The starting design was a 66-residue helical minibinder directed at an anti-sigma factor antagonist from the Bacteroidota/Chlorobiota group. All structures and binding effects described here came from computational prediction, not from experiments.

Target sequence: MNEKLQILKERTEDVEIIFVGGILDAHTAPILENSIKETIENGIVRIIFNLKDLEYISSAGLGVFMAFIEEIRNKNGDFKFAEMKEKIYSIFELLGFHLIFDILKSNDEAINYFKNNYLKKNEW

Starting binder: DLEERKEKFVERKLNAFSRILGNYEEYEEEVEEIIEEEFDEHADESDQEIALKVYVKVFKKVKERQ

Modelled complex:
């Protein structure tokens, strides 16, 4: 099978980093969907999508994130994005996704956002 | 004012969808209806919260046509 999308996963404590590279379109979207489903089934709801190697995203690809975000947030989790290229950021910005999601410079920054957000809630 | 806020929200979301959705003309009216309904139902929430609900519903429709 000739796949134009590459998925790698790394786990750190209760956060999973999903690296998404290549082309995310209607043909490849099921690959990412299945990967997200596996993460959630394993009980992980704090997910970082590292998009540094993502070259292209269609509306179907954007829809993958929308398919799971309500379930994730209902389980007190979230999606964060890291290291996306300027052209991908421009698409997120056009939709206003930069106002809905944390889009960060590195995986470490995104992990810290998960940790800091949890600690601030507990102080209140 | 709420009517002005709604008009700007609908205009911005329609413009964004028209630029990123392939075959937008096939579901333009459906997309507009979703935007207006979610705004009316959730007007006491922030525009970002309303927008997320809009995106969830619109992209579900896109997937159903893929």
């Amino acid at each position: 099978m000739n796949e134009k999308l590459q998925i790698l996963k790394e786990r750190t404590e209760d956060v999973e980093i999903i690296f998404v590279g290549g082309i995310l379109d209607a043909h490849t979207a099921p690959i990412l969907e299945n990967s997200i489903k596996e993460t959630i089934e394993n009980g992980i709801v704090r997910i970082i999508f590292n998009l540094k190697d993502l070259e292209y995203i269609s509306s179907a690809g954007l829809g993958v994130f929308m398919a799971f975000i309500e379930e994730i947030r209902n389980k007190n989790g979230d999606f964060k994005f890291a290291e996306m290229k300027e052209k991908i950021y421009s698409i997120f910005e056009l939709l206003g996704f930069h106002l809905i999601f944390d889009i960060l410079k590195s995986n470490d920054e995104a992990i810290n956002y998960f940790k800091n957000n949890y600690l601030k809630k507990n102080e209140w | 004012d709420l009517e002005e806020r709604k008009e700007k929200f609908v205009e911005r979301k329609l413009n964004a969808f028209s630029r990123i959705l392939g075959n937008y003309e096939e579901y333009e009216e459906e997309v507009e209806e979703i935007i207006e309904e979610e705004f009316d139902e959730h007007a006491d929430e922030s525009d970002q919260e309303i927008a997320l609900k809009v995106y969830v519903k619109v992209f579900k429709k896109v997937k159903e046509r893929q």

The binder laid its first and third helices against a largely helical, nonpolar face of the target. From helix 1, Ala16 and Ile20 rested on target Leu94 and Leu95, and Arg19 on Leu94. Along helix 3, Gln48 met target Leu99, Leu52 met Ile69 and Ile100, and Val56 met Glu70. Binder Tyr55 lay against target Met66, Leu95, Phe97 and Ile100 and hydrogen-bonded to the Leu95 backbone. Binder Phe59 covered target Ser59, Leu62, Gly63 and Met66, and binder Lys63 formed a salt bridge with target Glu33. This design was the first reference, the running best to which mutations were applied.

## Design 1: L52F and F59L

With L52F and F59L, predicted binding was far weaker. No reliable pose emerged, so there were no new contacts to inspect. The pair enlarged the side chain facing target Ile69 and Ile100 and removed the ring over target Leu62 and Met66, and either change could have spoiled the fit.

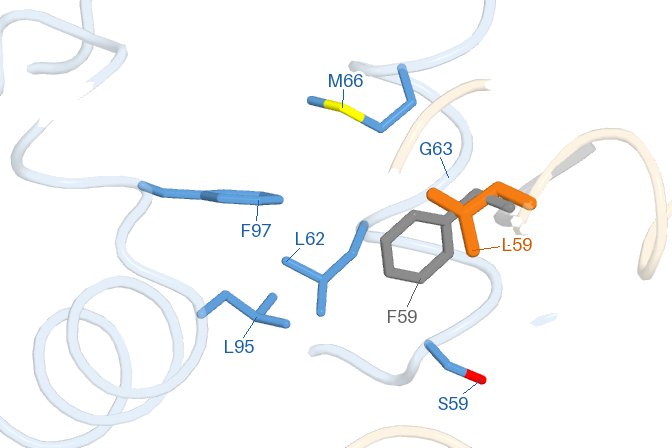
F59L overlaid on the earlier pose near target Leu62, Met66 and Phe97, with the old side chain gray, the new one orange and target residues blue. Each close-up shows one of several predicted models, with close polar atoms joined by dashes; the text goes by what most predictions agree on, which may be fewer bonds.

## Design 2: R19Q and K63L

Together, R19Q and K63L were expected to help, and this design became the reference. Binder Gln19 touched target Leu94 as the arginine had. Binder Leu63 gave up the salt bridge and settled on target Ala60 and Gly63, while binder Val62 reached target Ser59. Covering such small residues may be worth more than an exposed ion pair, although the two mutations were not separated.

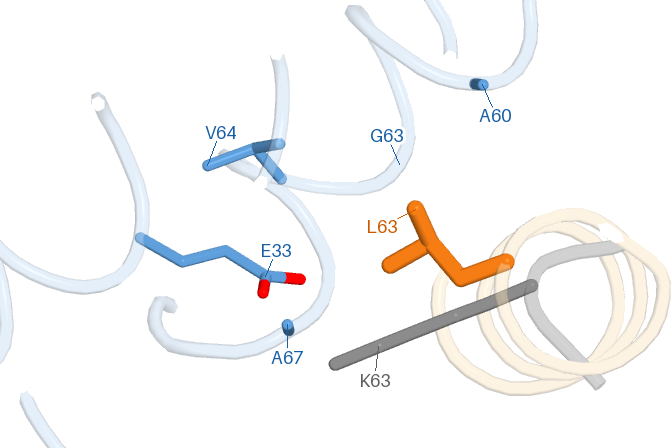
K63L beside target Glu33, Ala60, Gly63 and Val64.

## Design 3: E49D

E49D left predicted binding essentially unchanged and was not kept. Neither acid made a lasting contact with the target, so shortening this helix 3 side chain presumably went unfelt at the interface.

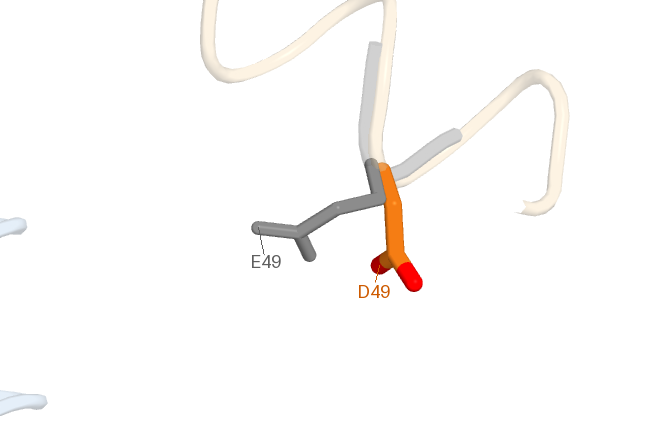
E49D, with no target residue close enough to be drawn.

## Design 4: I20T and F59T

The combination of I20T and F59T was predicted to destabilize the complex severely. The binder could not be placed with confidence. Its Ile20 and Phe59 had both leaned on target Leu95, and small, partly polar threonines would probably cover that greasy region poorly. How the loss divided between them was unclear.

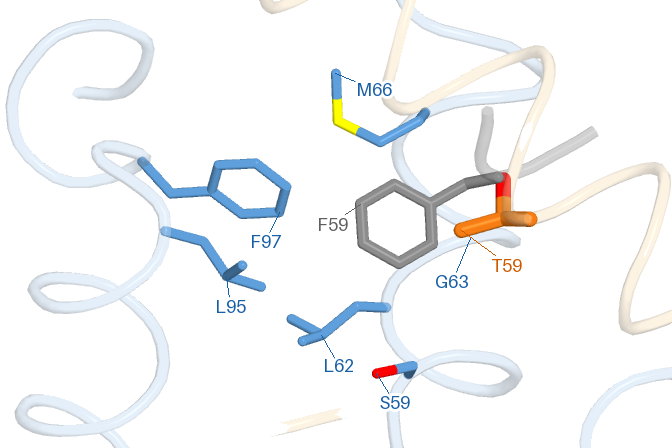
F59T near target Leu62, Met66, Leu95 and Phe97.

## Design 5: F59H

On its own, F59H was expected to hurt badly. The histidine hydrogen-bonded to target Ser59 but abandoned the phenylalanine's nonpolar contacts, and the pose shifted. Binder Tyr55 lost its hydrogen bond to target Leu95. Helix 1 now met target Leu94 and Leu95 through Lys13, Ala16 and Phe17, while Gln19 left Leu94 and Ile20 left Leu95. A smaller, polar ring apparently could not hold the binder in place.

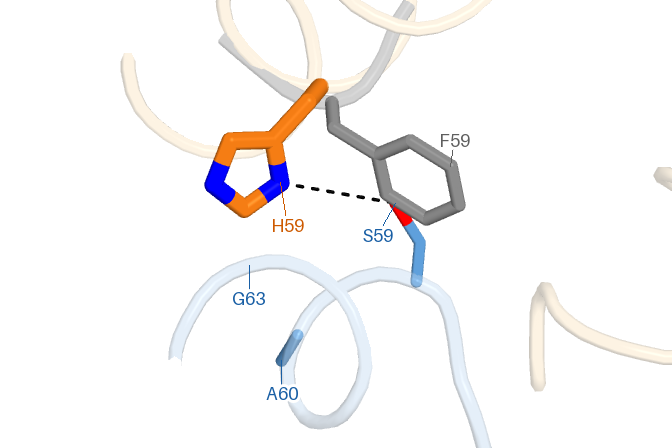
F59H near target Ser59, Ala60 and Gly63, with the old binder overlaid on the new pose.

## Design 6: Q19K and F59L

Predicted binding was weaker for Q19K with F59L. Binder Lys19 still touched target Leu94, but Leu59 retained only target Met66 from the broad patch under the phenylalanine. New contacts from binder Lys60 to target Met66 and binder Leu63 to target Val64 did not compensate. The missing ring was the likelier cause, though the lysine may have contributed.

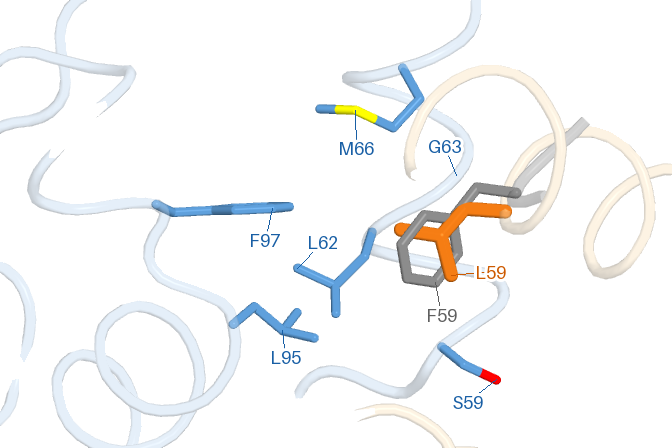
F59L among target Ser59, Leu62, Gly63, Met66 and Leu95.

## Design 7: A51K

A51K was predicted to destabilize the complex substantially. Binder Ala51 had only grazed target Ile100. The lysine pressed against it, and binder Tyr55, a helical turn away, lost target Met66. A long, charged side chain probably crowded this nonpolar corner and disturbed the tyrosine.

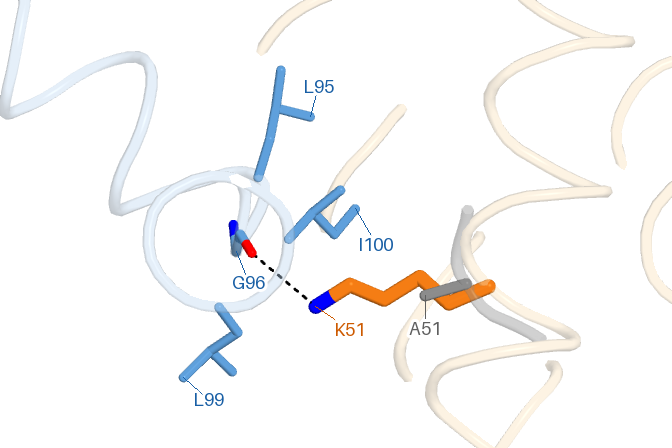
A51K facing target Leu95, Gly96, Leu99 and Ile100.

## Design 8: G22E

Predicted binding grew stronger with G22E, which was carried into the reference. The glycine, in the loop after helix 1, had made no persistent contact. Glutamate hydrogen-bonded to both the backbone and side chain of target Ser59, and binder Phe17 gained target Leu95. Ser59 lies at the start of a helix, where free backbone amides welcome a carboxylate, which may explain the gain.

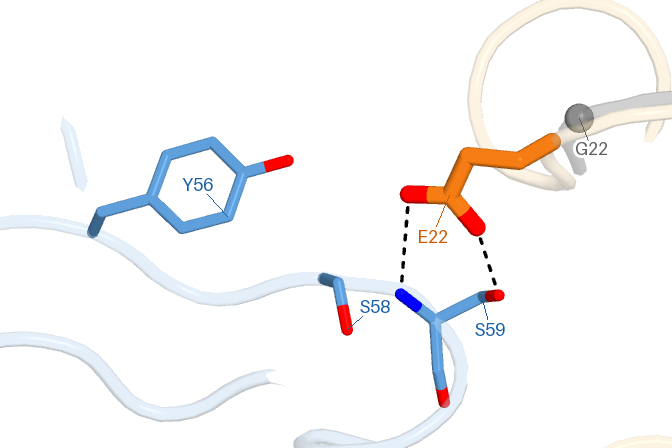
G22E next to target Tyr56, Ser58 and Ser59.

## Design 9: L52F

Taken alone, L52F was expected to hurt. Where the leucine had touched target Ile100, the ring also reached Met66, Ile69 and Glu70, but binder Tyr55 again lost target Met66. The extra bulk seemed to compete with the tyrosine, so touching more of the target did not amount to a better fit.

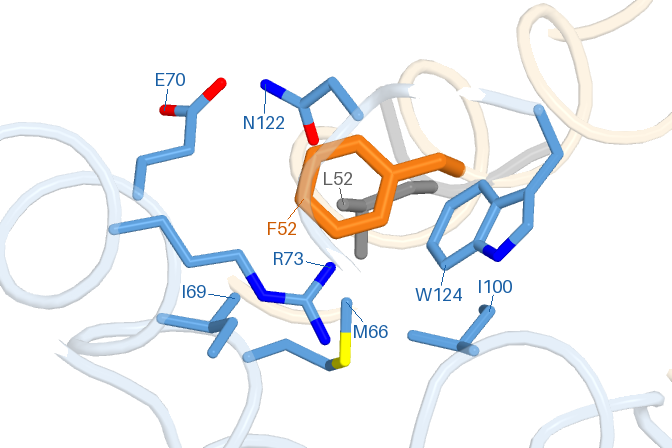
L52F among target Met66, Ile69, Glu70, Arg73 and Ile100.

## Design 10: V56H and V62Q

V56H and V62Q together gave weaker predicted binding. Binder position 56 moved from target Glu70 to Met66, and position 62 traded packing on target Ser59 and Ala60 for a hydrogen bond to Ser59. Binder Gln48 and Leu52 picked up contacts, but Phe17, Tyr55 and Leu63 lost target Leu95, Ile100 and Gly63, respectively. One or both of the larger, polar side chains may have unsettled the packing.

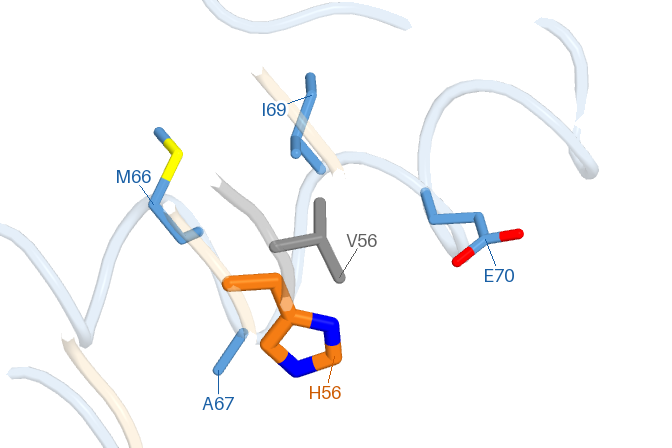
V56H near target Met66, Ala67, Ile69 and Glu70.

## Design 11: L21I

L21I was predicted to stabilize the complex and joined the reference. Both isomers merely brushed target Ser59. Elsewhere, binder Lys60 gained target Ala67 and binder Phe59 lost target Gly63. These contacts did not explain the improvement, though a beta-branched residue might have steadied the loop carrying binder Glu22.

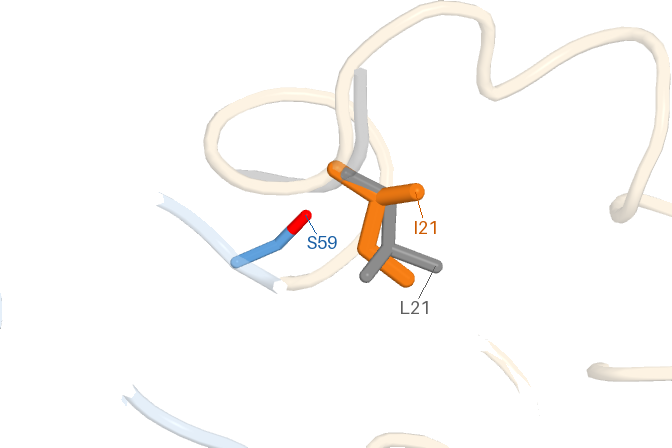
L21I beside target Ser59.

## Design 12: Y55T and F59H

Pairing Y55T with F59H made predicted binding much weaker. No dependable pose was found. Both large rings over target Met66 and Leu95 were replaced, and threonine was probably too short for the tyrosine's hydrogen bond. Because F59H alone had already been very damaging, the cost of Y55T could not be judged.

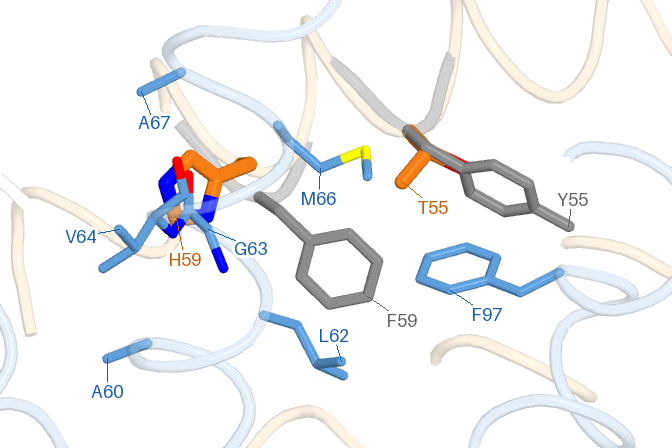
Y55T and F59H overlaid on the earlier pose near target Leu62, Gly63, Met66 and Phe97.

## Design 13: I20V

I20V was expected neither to help nor to hurt, and the reference kept isoleucine. Valine preserved the contacts with target Ile91, Leu94 and Leu95, and binder Phe59 gained target Phe97. A slightly smaller branched hydrocarbon appeared sufficient here.

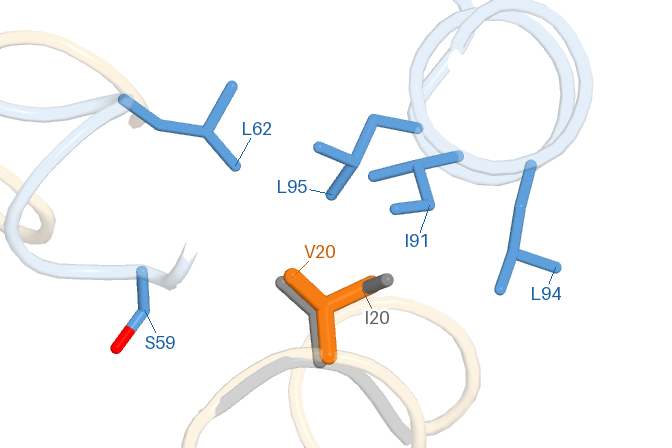
I20V against target Ile91, Leu94 and Leu95.

## Design 14: Q48K

Predicted binding stayed about level with Q48K, which was not adopted. The lysine kept the glutamine's contact with target Leu99 and added Ile100. At this edge of the interface, its charge could probably remain in solvent.

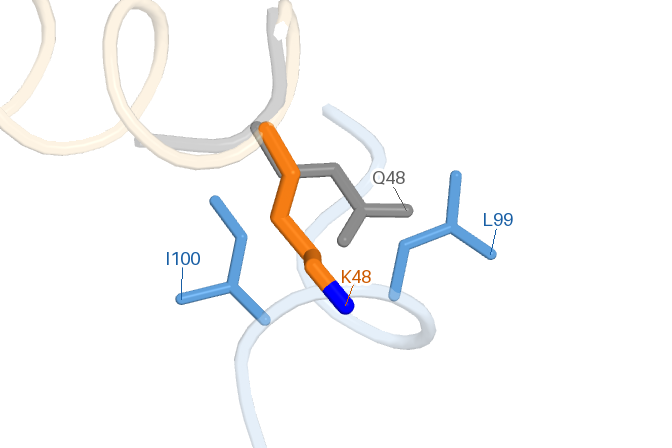
Q48K alongside target Leu99 and Ile100.

## Design 15: I20V and Q48K

Combining I20V and Q48K had no appreciable effect on predicted binding, so the reference stood. Binder Val20 held the same target residues as isoleucine, Lys48 spanned target Leu99 and Ile100, and Phe59 again reached target Phe97. Each mutation behaved as it had alone, with no sign of cooperation.

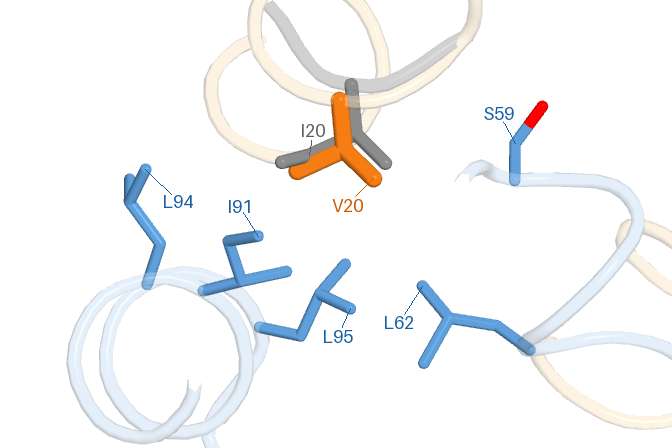
I20V near target Leu62, Ile91, Leu94 and Leu95.

## Design 16: Q48M

Q48M was predicted to be about neutral and was set aside. Methionine lay on target Leu99 just as glutamine had, while binder Ala16 slipped off target Leu95. With polar, charged and nonpolar residues faring alike, position 48 seemed largely indifferent to side-chain chemistry.

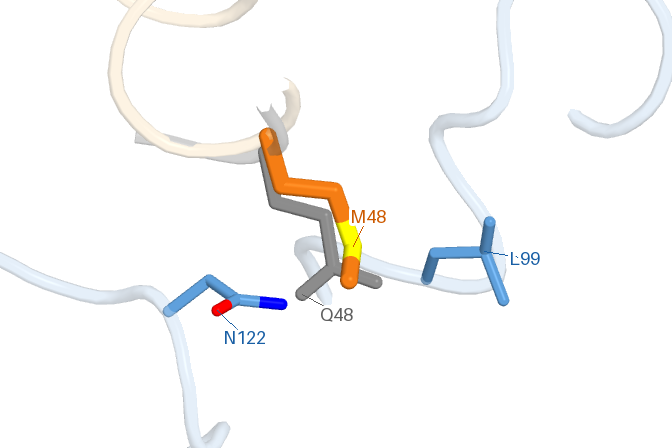
Q48M near target Leu99 and Asn122.

## Design 17: L63N

L63N was predicted to destabilize the complex. The leucine had covered target Ala60, Gly63 and Val64, which asparagine only skimmed. Binder Phe59 regained target Gly63, but binder Lys60 lost target Ala67. This isolated change suggested that the shallow patch preferred a nonpolar cover, consistent with design 2.

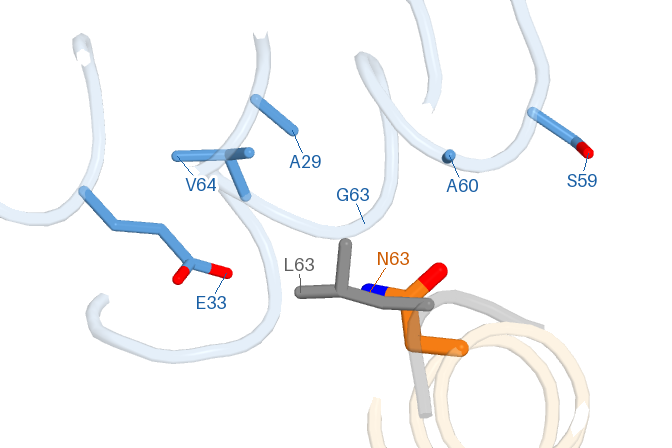
L63N over target Ser59, Ala60, Gly63 and Val64.

## Design 18: K60I

With K60I, predicted binding was much the same, and lysine was retained. Isoleucine touched the same target residues, Met66 and Ala67. The hydrocarbon stem of the lysine probably already supplied what this spot could use.

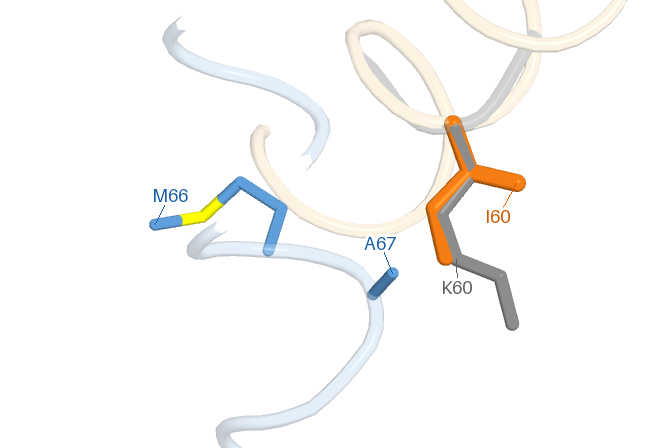
K60I against target Met66 and Ala67.

## The resulting binder

The best design was design 11, carrying R19Q, L21I, G22E and K63L. Its interface was modelled with confidence, and its predicted binding was far stronger than that of the starting design.

Final binder: DLEERKEKFVERKLNAFSQIIENYEEYEEEVEEIIEEEFDEHADESDQEIALKVYVKVFKKVLERQ

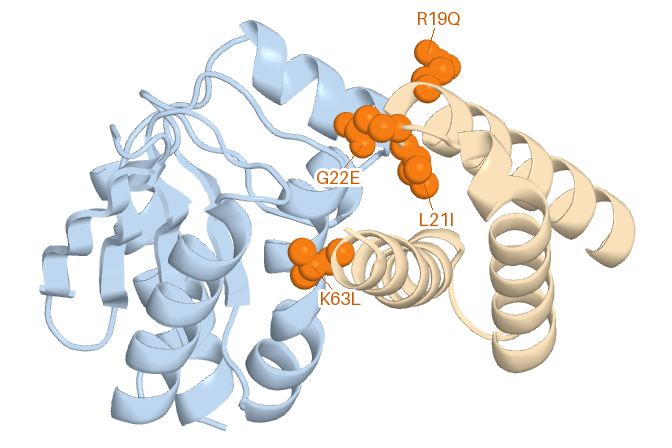
The whole final complex, with the target pale blue, the binder pale orange and the side chains that differ from the start as orange spheres.

The predictions favored an aromatic center over target Leu62, Met66, Leu95, Phe97 and Ile100. Binder Phe59 was the clearest requirement, since every design that replaced it lost ground. Binder Tyr55 supplied broad packing and a backbone hydrogen bond, and although it was never mutated alone, several weaker designs disturbed it. Next to the tyrosine, the models preferred a small residue at 51 and leucine over phenylalanine at 52.

Around that center, the predictions favored a nonpolar residue at binder position 63 to cover target Ala60, Gly63 and Val64, a glutamate at 22 to engage target Ser59, and isoleucine at 21. Isoleucine or valine at 20 suited target Ile91, Leu94 and Leu95, while binder positions 48, 49 and 60 tolerated the substitutions tried. The changes to avoid, by these models, were a smaller or polar residue at 59, added bulk at 51 or 52, asparagine at 63, and the paired exchange of the valines at 56 and 62 for larger polar residues.